# Reading an antibody interface with a YqcC-like protein

Target, a YqcC-like domain-containing protein from Shewanella: MRTVNAREKLLALETELAKQGLLSTVAPTEQALASTTPFACDVMPFEQWLQFIFLPKMHYLIDNQMPLPTAISIAPMAEHVWAANIEYKRVIQLLTELDALLSHAP

Starting antibody Fv, heavy and light variable domains: VH: QVQLQQSGPRLVRPSQTLSLTCAISGDSVSNTDADWNWIRQSPSRGLEWLGYTYYSGSWYNDYAVSVKSRITVNPDTSRNQFTLQLNSVTPEDTALYYCARKRIWLPFFYWGQGTLVTVSS VL: QSALTQPASVSGSPGQSITISCTGTSSDIRLIEYVSWYQQHPDKAPKVLLYYYRIRFSGVSSRFSGSKSGNTASLTISGLQAEDQADYHCSSRLPNNKFVFGGGTKLTVL

Predicted complex (target, then binder):
């Protein structure tokens, strides 16, 4: 099932972000969380967009049986911002798999 | 920047309908990333979430099980507000009523000023 | 009855640390994960302190911290100050986009 597979990838991504020390215990301001710029790149680092906007929104959509995005491309941004960070290779791989999963469904 | 301003009566008789209005400034009631909630507070029960409305291609509602048979939350896009209707009230509905706004995956950041509603003969 | 249980009151002296608990009564594994904490002073609306049981919002004092163990989320206030005297509420998100609040805890600073 596409939603079951998406949930599994999101949980794996969260585990890897934690392992790499990319999760924060302090959220951006509410104004920053409301950003409409792609990846909120005007107001927060990419890993904070993943943690505080993307992941919570995806879990919310799954929990409420709402449509998941079908035209999503997160991995290219991850490759750009982490080009020098070989240690984040697994994070980037999980994002690549997630992009593929979401782009090929319903 | 978002502000919520409540209005409505403070005294309602048992069996009548409680109606409250929440006017929105700094955002639109049809904002697809926000939902518009009613929450009440009493000494005996504390804070109780009652229900919400939001827009995502169409209007959507969810309500707390405890009030589901009596509650309606309606948007009004022309006045940029939303309303609470609670039918067949009893004295147990006496509470301080708040409207509140949140983004769909975040806590309630924006609250109205509160309206103390007494249900009494 | 609420799916989240809080003690009715707690007290402490200035400078001490206190902890307020929020215990789930449901076996839903995500109930405690989604806990948010609010501070409410008299005659004011609640103000958000934490969400996802431990994430503090920018501008909230680092004296406020959150943790969980088993089916209980905990708010800890270190270095207790007079202005911390308030009501404290936990909330969580339920499946199907419903919400629940705990009963609230009155903190008295002695």
């Amino acid at each position: 099932m596409r939603t079951v597979n998406a949930r599994e990838k999101l949980l794996a991504l969260e585990t890897e972000l934690a392992k790499q020390g990319l999760l924060s215990t302090v959220a951006p301001t509410e104004q920053a969380l409301a950003s409409t710029t792609p990846f909120a790149c005007d107001v927060m680092p990419f890993e904070q967009w993943l943690q505080f906007i993307f992941l919570p929104k995806m879990h919310y959509l799954i929990d409420n049986q709402m449509p998941l995005p079908t035209a999503i491309s997160i991995a290219p941004m991850a490759e750009h911002v982490w080009a020098a960070n070989i240690e984040y290779k697994r994070v980037i791989q999980l994002l690549t798999e997630l992009d593929a999963l979401l782009s090929h469904a319903p | 920047q978002v502000q919520l301003q409540q209005s409505g009566p403070r005294l309602v008789r048992p069996s009548q309908t409680l109606s409250l209005t929440c006017a929105i400034s700094g955002d639109s009631v049809s904002n697809t990333d926000a939902d518009w909630n009613w929450i009440r507070q009493s000494p005996s029960r504390g804070l109780e979430w009652l229900g919400y409305t939001y827009y995502s291609g169409s209007w959507y509602n969810d309500y707390a099980v405890s009030v589901k048979s009596r509650i309606t939350v309606n948007p009004d896009t022309s006045r940029n507000q939303f309303t609470l209707q609670l039918n067949s009230v009893t004295p147990e509905d006496t509470a301080l009523y708040y409207c509140a706004r949140k983004r769909i995956w975040l806590p309630f950041f924006y609250w109205g000023q509160g309206t103390l509603v007494t249900v009494s003969s | 009855q609420s799916a989240l249980t809080q003690p009715a009151s707690v007290s402490g002296s200035p400078g001490q640390s206190i902890t307020i608990s929020c215990t789930g009564t449901s076996s839903d594994i995500r109930l405690i994960e989604y806990v948010s904490w609010y501070q409410q002073h008299p005659d004011k609306a609640p103000k958000v302190l934490l969400y996802y049981y431990r994430i503090r919002f920018s501008g909230v004092s680092s004296r406020f911290s959150g943790s969980k163990s088993g089916n209980t989320a905990s708010l800890t206030i270190s270095g207790l100050q007079a202005e911390d005297q308030a009501d404290y509420h936990c909330s969580s998100r339920l499946p199907n986009n419903k919400f629940v609040f705990g009963g609230g805890t009155k903190l008295t600073v002695l």

The site combines helices with a loop running from target Ser24 to Thr29. It presents the acidic Glu30 and Asp63, along with nonpolar surface from Leu33, Phe52, Pro56 and Tyr60. Initially, the antibody's CDR-H3 loop lies across target Glu30 and the nonpolar residues, CDR-L2 follows the target loop, and CDR-L1 and CDR-L3 meet target Asp63.

All structures and binding changes come from a model's assessment of each variant, so they are computed, not measured. Antibody residues are labelled heavy or light and numbered sequentially along each chain. Each variant is compared with its parent, the best design so far.

## 1. Heavy Ser56 to Met

Heavy Ser56, in CDR-H2, has no stable contact with the target. With Met in its place, predicted affinity is about the same, and the edit is not kept. The longer side chain reaches target Met66, but this nonpolar contact apparently adds little.

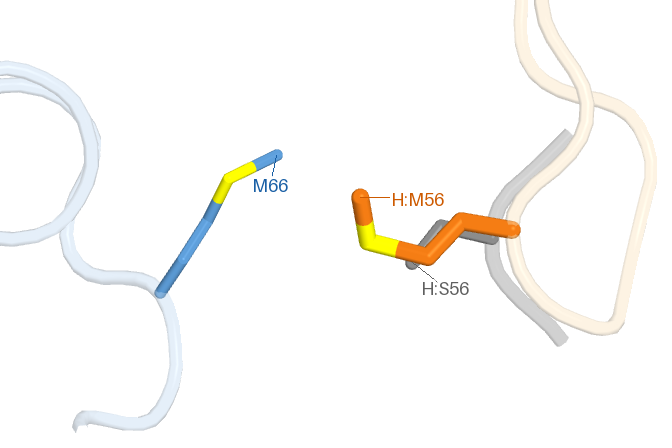
Heavy Ser56 to Met beside target Met66, with the old side chain gray, the new one orange and the target blue. These views use one predicted model apiece and draw its polar contacts as dashes; only those that persist from model to model count as bonds in the text.

## 2. Light Tyr34 to Arg and light Lys98 to Arg

Light Tyr34, in CDR-L1, hydrogen-bonds to target Asp63, while light Lys98, in CDR-L3, has no regular partner. Predicted affinity increases, and this variant becomes the parent.

Light Arg34 forms a salt bridge with target Asp63, and light Arg98 remains unengaged. Elsewhere, light Arg30 loses its bridge to that aspartate, light Arg93 leaves target Tyr60, and heavy Tyr60 meets target Met66. The new charge pairing is a plausible cause, although neither edit is tested alone.

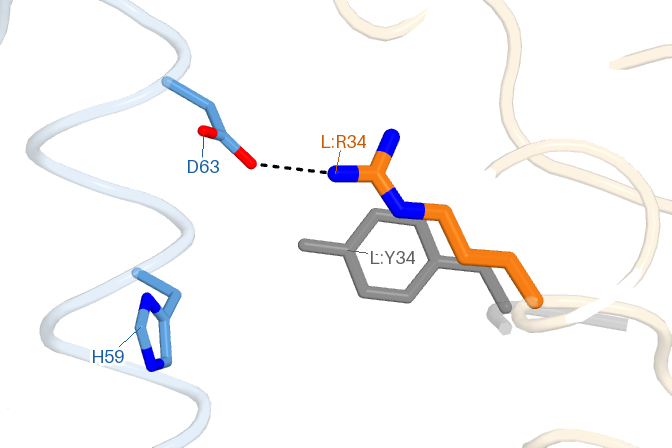
Light Tyr34 to Arg, with target His59 and Asp63.

## 3. Heavy Phe108 to Tyr

Heavy Phe108 sits in CDR-H3 without consistently touching the target. Adding a hydroxyl to its ring increases predicted affinity greatly, and the edit is carried forward.

Heavy Tyr108 rests against target Glu30 and hydrogen-bonds to it. Heavy Arg103 now engages that glutamate's charge and backbone, and heavy Trp105 gains contact with target Tyr60. Heavy-chain contacts with target Met66 disappear, as does a salt bridge to target Lys57. A hydroxyl is a good donor for a carboxylate, and this one probably helps settle the whole loop.

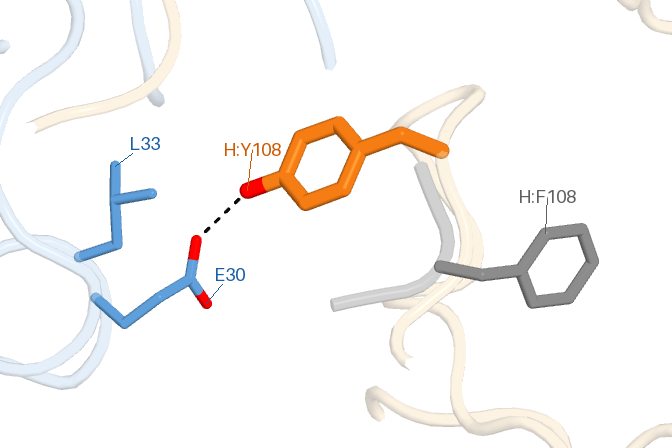
Heavy Phe108 to Tyr near target Glu30 and Leu33, with the old binder superimposed on the new pose.

## 4. Heavy Arg103 to Ile and heavy Ile104 to Phe

Within CDR-H3, heavy Arg103 bonds to target Glu30 and leans on Leu33, while heavy Ile104 touches target Tyr60. By the model, the variant is less likely to bind, so the parent stays.

Heavy Phe104 still meets target Tyr60, which light Asn97 now also contacts, but heavy Ile103 finds no partner. Losing arginine's charge and reach is the likelier cause, though the phenylalanine may contribute.

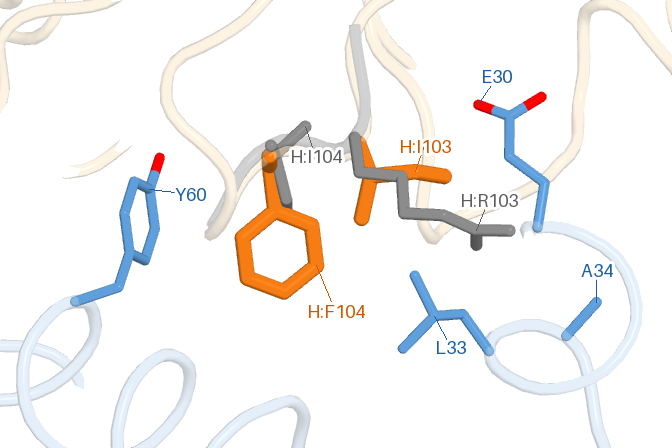
Heavy Arg103 to Ile and Ile104 to Phe, with target Glu30, Leu33, Ala34 and Tyr60.

## 5. Heavy Tyr110 to Pro

Heavy Tyr110, at the end of CDR-H3, contacts target Glu30 in the starting design but has no persistent contact in the parent. Predicted affinity decreases sharply, and the edit is dropped.

The model cannot place this variant with confidence, so contacts offer no explanation. Proline restricts the backbone and lacks an amide hydrogen, which may distort the base of the loop.

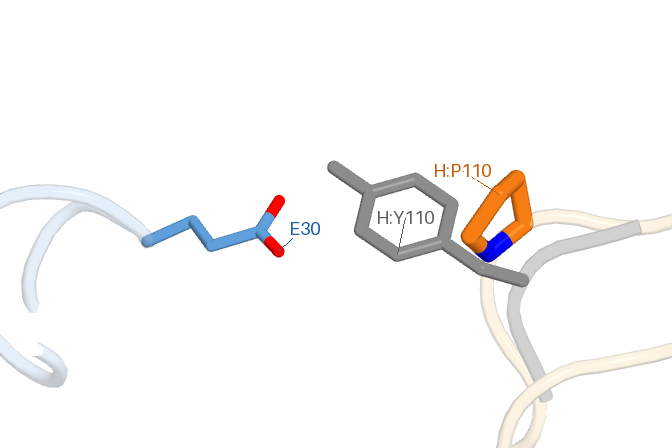
Heavy Tyr110 to Pro, with target Glu30.

## 6. Heavy Arg103 to Leu and heavy Tyr110 to Lys

Heavy Arg103 holds target Glu30 and Leu33, whereas heavy Tyr110 is unengaged. The pair of edits brings a large decrease in predicted affinity and is discarded.

Heavy Lys110 forms a salt bridge with target Glu30, but heavy Leu103 makes no lasting contact and heavy Tyr108 loses its hydrogen bond. Light-chain contacts with target Thr29 and Asp63 also lapse. A positive charge supplied from another position apparently cannot replace the parent's arrangement.

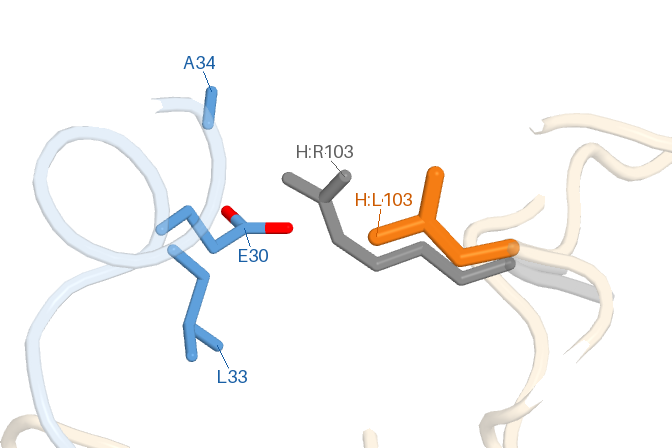
Heavy Arg103 to Leu, with target Glu30, Leu33 and Ala34.

## 7. Heavy Ile104 to Glu and light Phe57 to Pro

Heavy Ile104 lies against target Tyr60, and light Phe57, in CDR-L2, against target Glu30. Predicted affinity is essentially unchanged, and the parent is retained.

Heavy Glu104 keeps the packing and adds a hydrogen bond to target Tyr60, while light Pro57 only grazes target Ala27. Both positions may be tolerant, or a gain at one may offset a loss at the other.

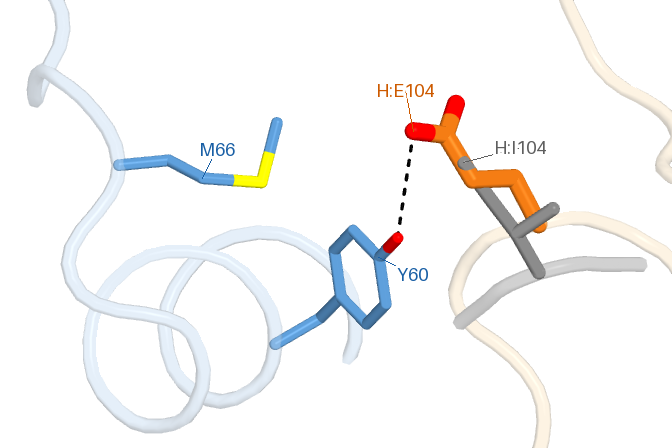
Heavy Ile104 to Glu, with target Tyr60 and Met66.

## 8. Heavy Arg103 to Ile and light Arg30 to His

Heavy Arg103 pairs with target Glu30. Light Arg30, in CDR-L1, pairs with target Asp63 but also lies near the like-charged target Arg7. The model makes this variant far less likely to bind, and it is set aside.

Neither new residue maintains a target contact. Any relief from repulsion seems outweighed by the loss of salt bridges at both acidic residues.

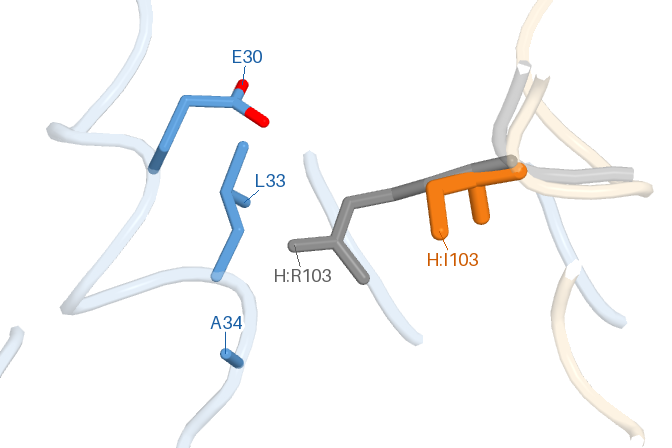
Heavy Arg103 to Ile, with target Glu30, Leu33 and Ala34.

## 9. Heavy Leu106 to Phe

Heavy Leu106, in CDR-H3, just brushes target Leu33 and Pro56. With Phe, predicted affinity decreases steeply, so Leu stays.

The ring packs against target Leu33, Phe52 and Pro56, and salt bridges appear elsewhere, although light Ser58 leaves target Thr29 and light Asn97 loses its bond to target Asn64. The contacts do not readily explain so large a drop. Perhaps the extra bulk shifts how the antibody sits.

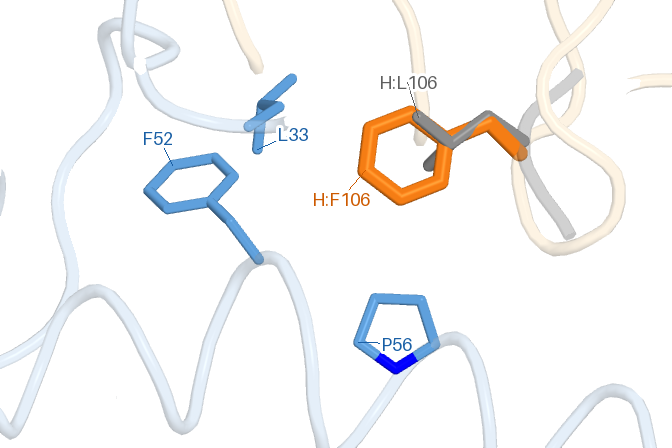
Heavy Leu106 to Phe, with target Leu33, Phe52 and Pro56.

## 10. Heavy Trp105 to Tyr and light Arg93 to Tyr

Heavy Trp105, in CDR-H3, covers target Pro56, Lys57 and Tyr60. Light Arg93, in CDR-L3, forms a salt bridge with target Asp63. Computed affinity is much lower, and neither edit is kept.

Heavy Tyr105 reaches the same residues, while light Tyr93 loses hold of the target. The smaller ring, the missing charge or both could be responsible.

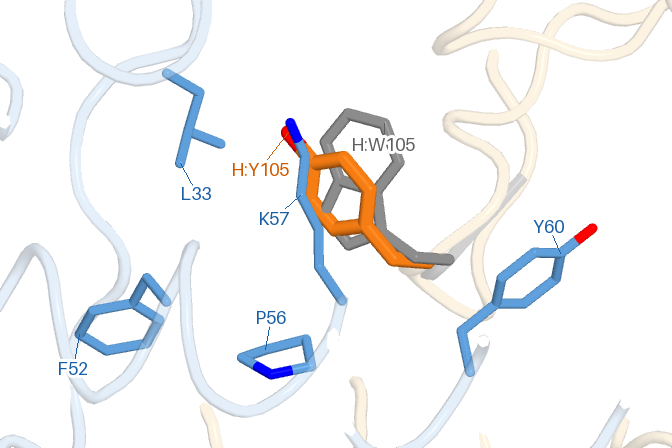
Heavy Trp105 to Tyr, with target Leu33, Phe52, Pro56, Lys57 and Tyr60.

## 11. Light Arg54 to Ala and light Asn97 to Ser

Light Arg54, in CDR-L2, skims target Leu23 and Thr25, and light Asn97, in CDR-L3, hydrogen-bonds to target Asn64. Predicted affinity decreases, leaving the parent in place.

Light Ala54 and Ser97 make only faint contact with target Thr25 and Asn64, respectively. At target Asp63, light Arg34 takes over a bridge from light Arg93. Serine may be too short to preserve the hydrogen bond, but its effect cannot be separated from the alanine's.

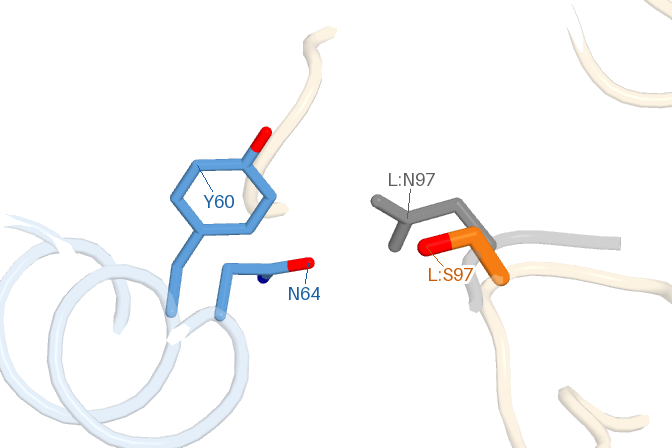
Light Asn97 to Ser, with target Tyr60 and Asn64.

## 12. Light Arg56 to Trp and light Asn97 to Tyr

Light Arg56, in CDR-L2, pairs backbone to backbone with target Thr25 and Ala27, while light Asn97 bonds to target Asn64. Binding becomes far less likely by the model, and both edits are dropped.

Light Trp56 preserves the backbone pairing and adds contact with target Val26. Light Tyr97 lies against target Asp63 and Asn64, bonding instead to the Asp63 backbone. These contacts leave the decrease largely unexplained, though the bulky rings may fit poorly.

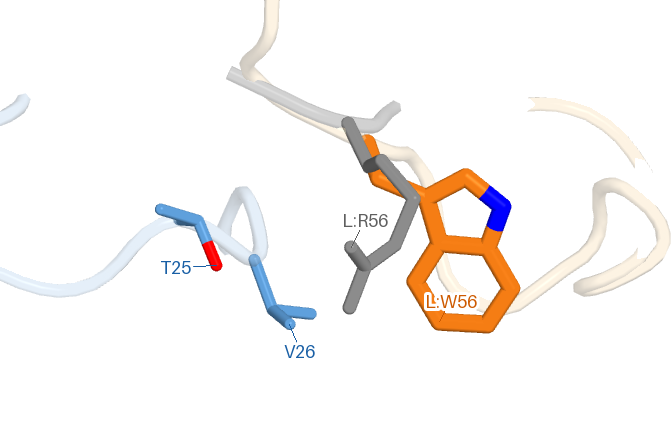
Light Arg56 to Trp, with target Thr25 and Val26.

## 13. Heavy Leu106 to Val

This edit shortens the heavy-chain leucine that brushes target Leu33 and Pro56. A large decrease in predicted affinity follows, and the parent stands.

Heavy Val106 has no stable contact, and light Arg30 and Asn97 lose their bonds to target Asp63 and Asn64. Since both Phe and Val fare badly, leucine's size and shape probably matter, perhaps for supporting the loop.

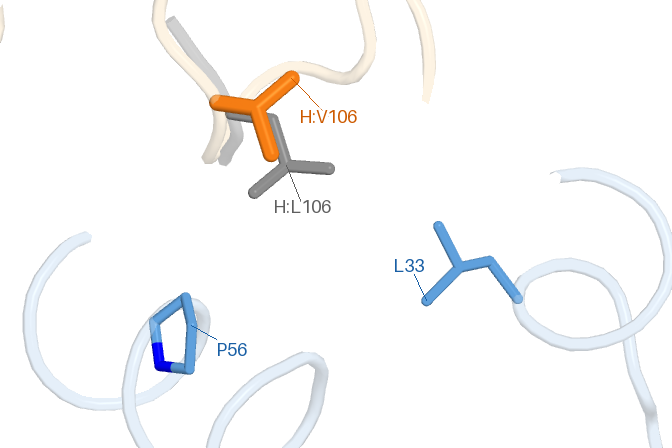
Heavy Leu106 to Val, with target Leu33 and Pro56.

## 14. Heavy Tyr108 to Phe and light Ser58 to Lys

Heavy Tyr108 hydrogen-bonds to target Glu30, and light Ser58, in CDR-L2, touches target Thr29. Predicted affinity falls far below the parent's, so the variant is not kept.

Light Lys58 contacts target Ala27, Pro28 and Thr29. However, heavy Phe108 disengages and heavy Arg103 loses target Glu30 and Leu33, while heavy Arg101 bridges to the glutamate instead. This largely reverses variant 3, pointing to the missing hydroxyl without clearing the lysine.

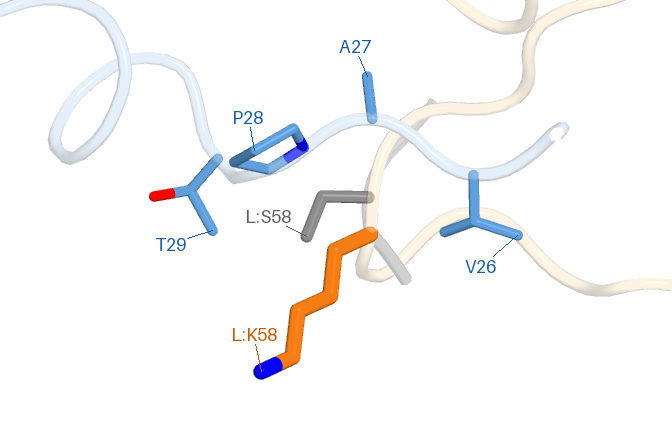
Light Ser58 to Lys, with target Val26, Ala27, Pro28 and Thr29.

## 15. Heavy Tyr60 to Asn and light Phe57 to Leu

Heavy Tyr60, in CDR-H2, has no regular partner in the parent, and light Phe57 rests on target Glu30. By the model, this variant is more likely to bind, and both edits are kept.

Heavy Asn60 remains unengaged, light Leu57 only grazes target Val26 and Glu30, and light Arg93 loses its bridge to target Asp63. The contacts do not explain the gain, and neither edit can be credited alone.

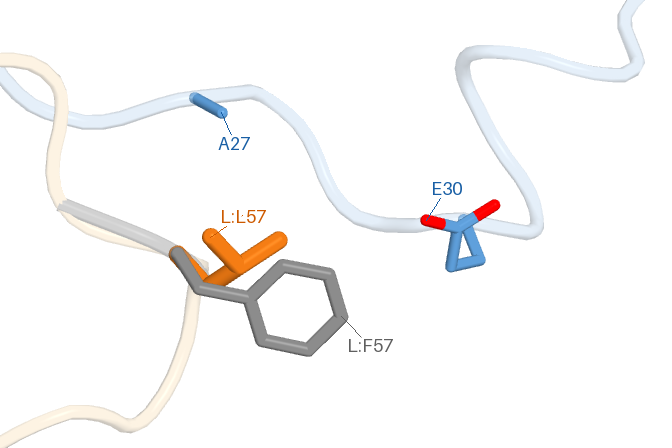
Light Phe57 to Leu, with target Ala27 and Glu30.

## What the target wants from a binder

Variant 15 is the best overall, with predicted affinity far above the starting design's and a confidently modelled interface. It carries heavy Tyr60 to Asn and Phe108 to Tyr, plus light Tyr34 to Arg, Phe57 to Leu and Lys98 to Arg.

Final design: VH: QVQLQQSGPRLVRPSQTLSLTCAISGDSVSNTDADWNWIRQSPSRGLEWLGYTYYSGSWNNDYAVSVKSRITVNPDTSRNQFTLQLNSVTPEDTALYYCARKRIWLPYFYWGQGTLVTVSS VL: QSALTQPASVSGSPGQSITISCTGTSSDIRLIERVSWYQQHPDKAPKVLLYYYRIRLSGVSSRFSGSKSGNTASLTISGLQAEDQADYHCSSRLPNNRFVFGGGTKLTVL

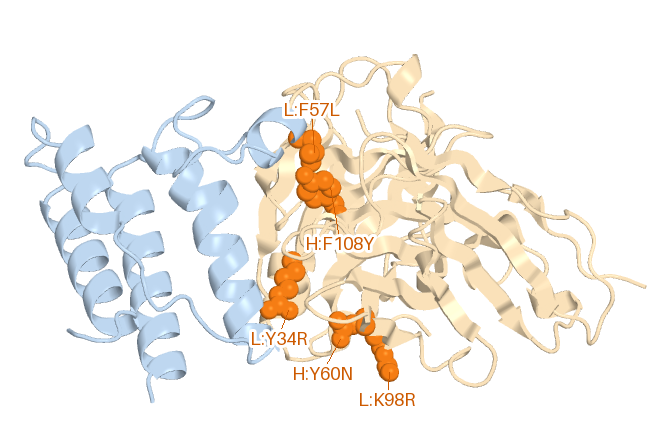
The final complex, with the target pale blue, the binder pale orange and side chains that differ from the start as orange spheres.

The predictions favor meeting target Glu30 with a tyrosine hydroxyl at heavy 108, the clearest single gain, and an arginine at heavy 103. They favor leucine at heavy 106 over both a larger and a smaller side chain. Heavy Trp105 supplies a broad ring over target Pro56, Lys57 and Tyr60, while heavy 104 appears more tolerant.

On the light chain, where the evidence comes from paired edits, the predictions favor arginines at 30 and 34 near target Asp63 and an asparagine at 97 facing target Asn64. Light Tyr51, Ile55, Ser58 and the Arg56 backbone hold the target loop.

The predictions disfavor proline at heavy 110 and variants that put a nonpolar residue at heavy 103, tyrosines at both heavy 105 and light 93, or large rings at both light 56 and 97. On this target, they favor well-placed polar partners for the acidic residues over added bulk.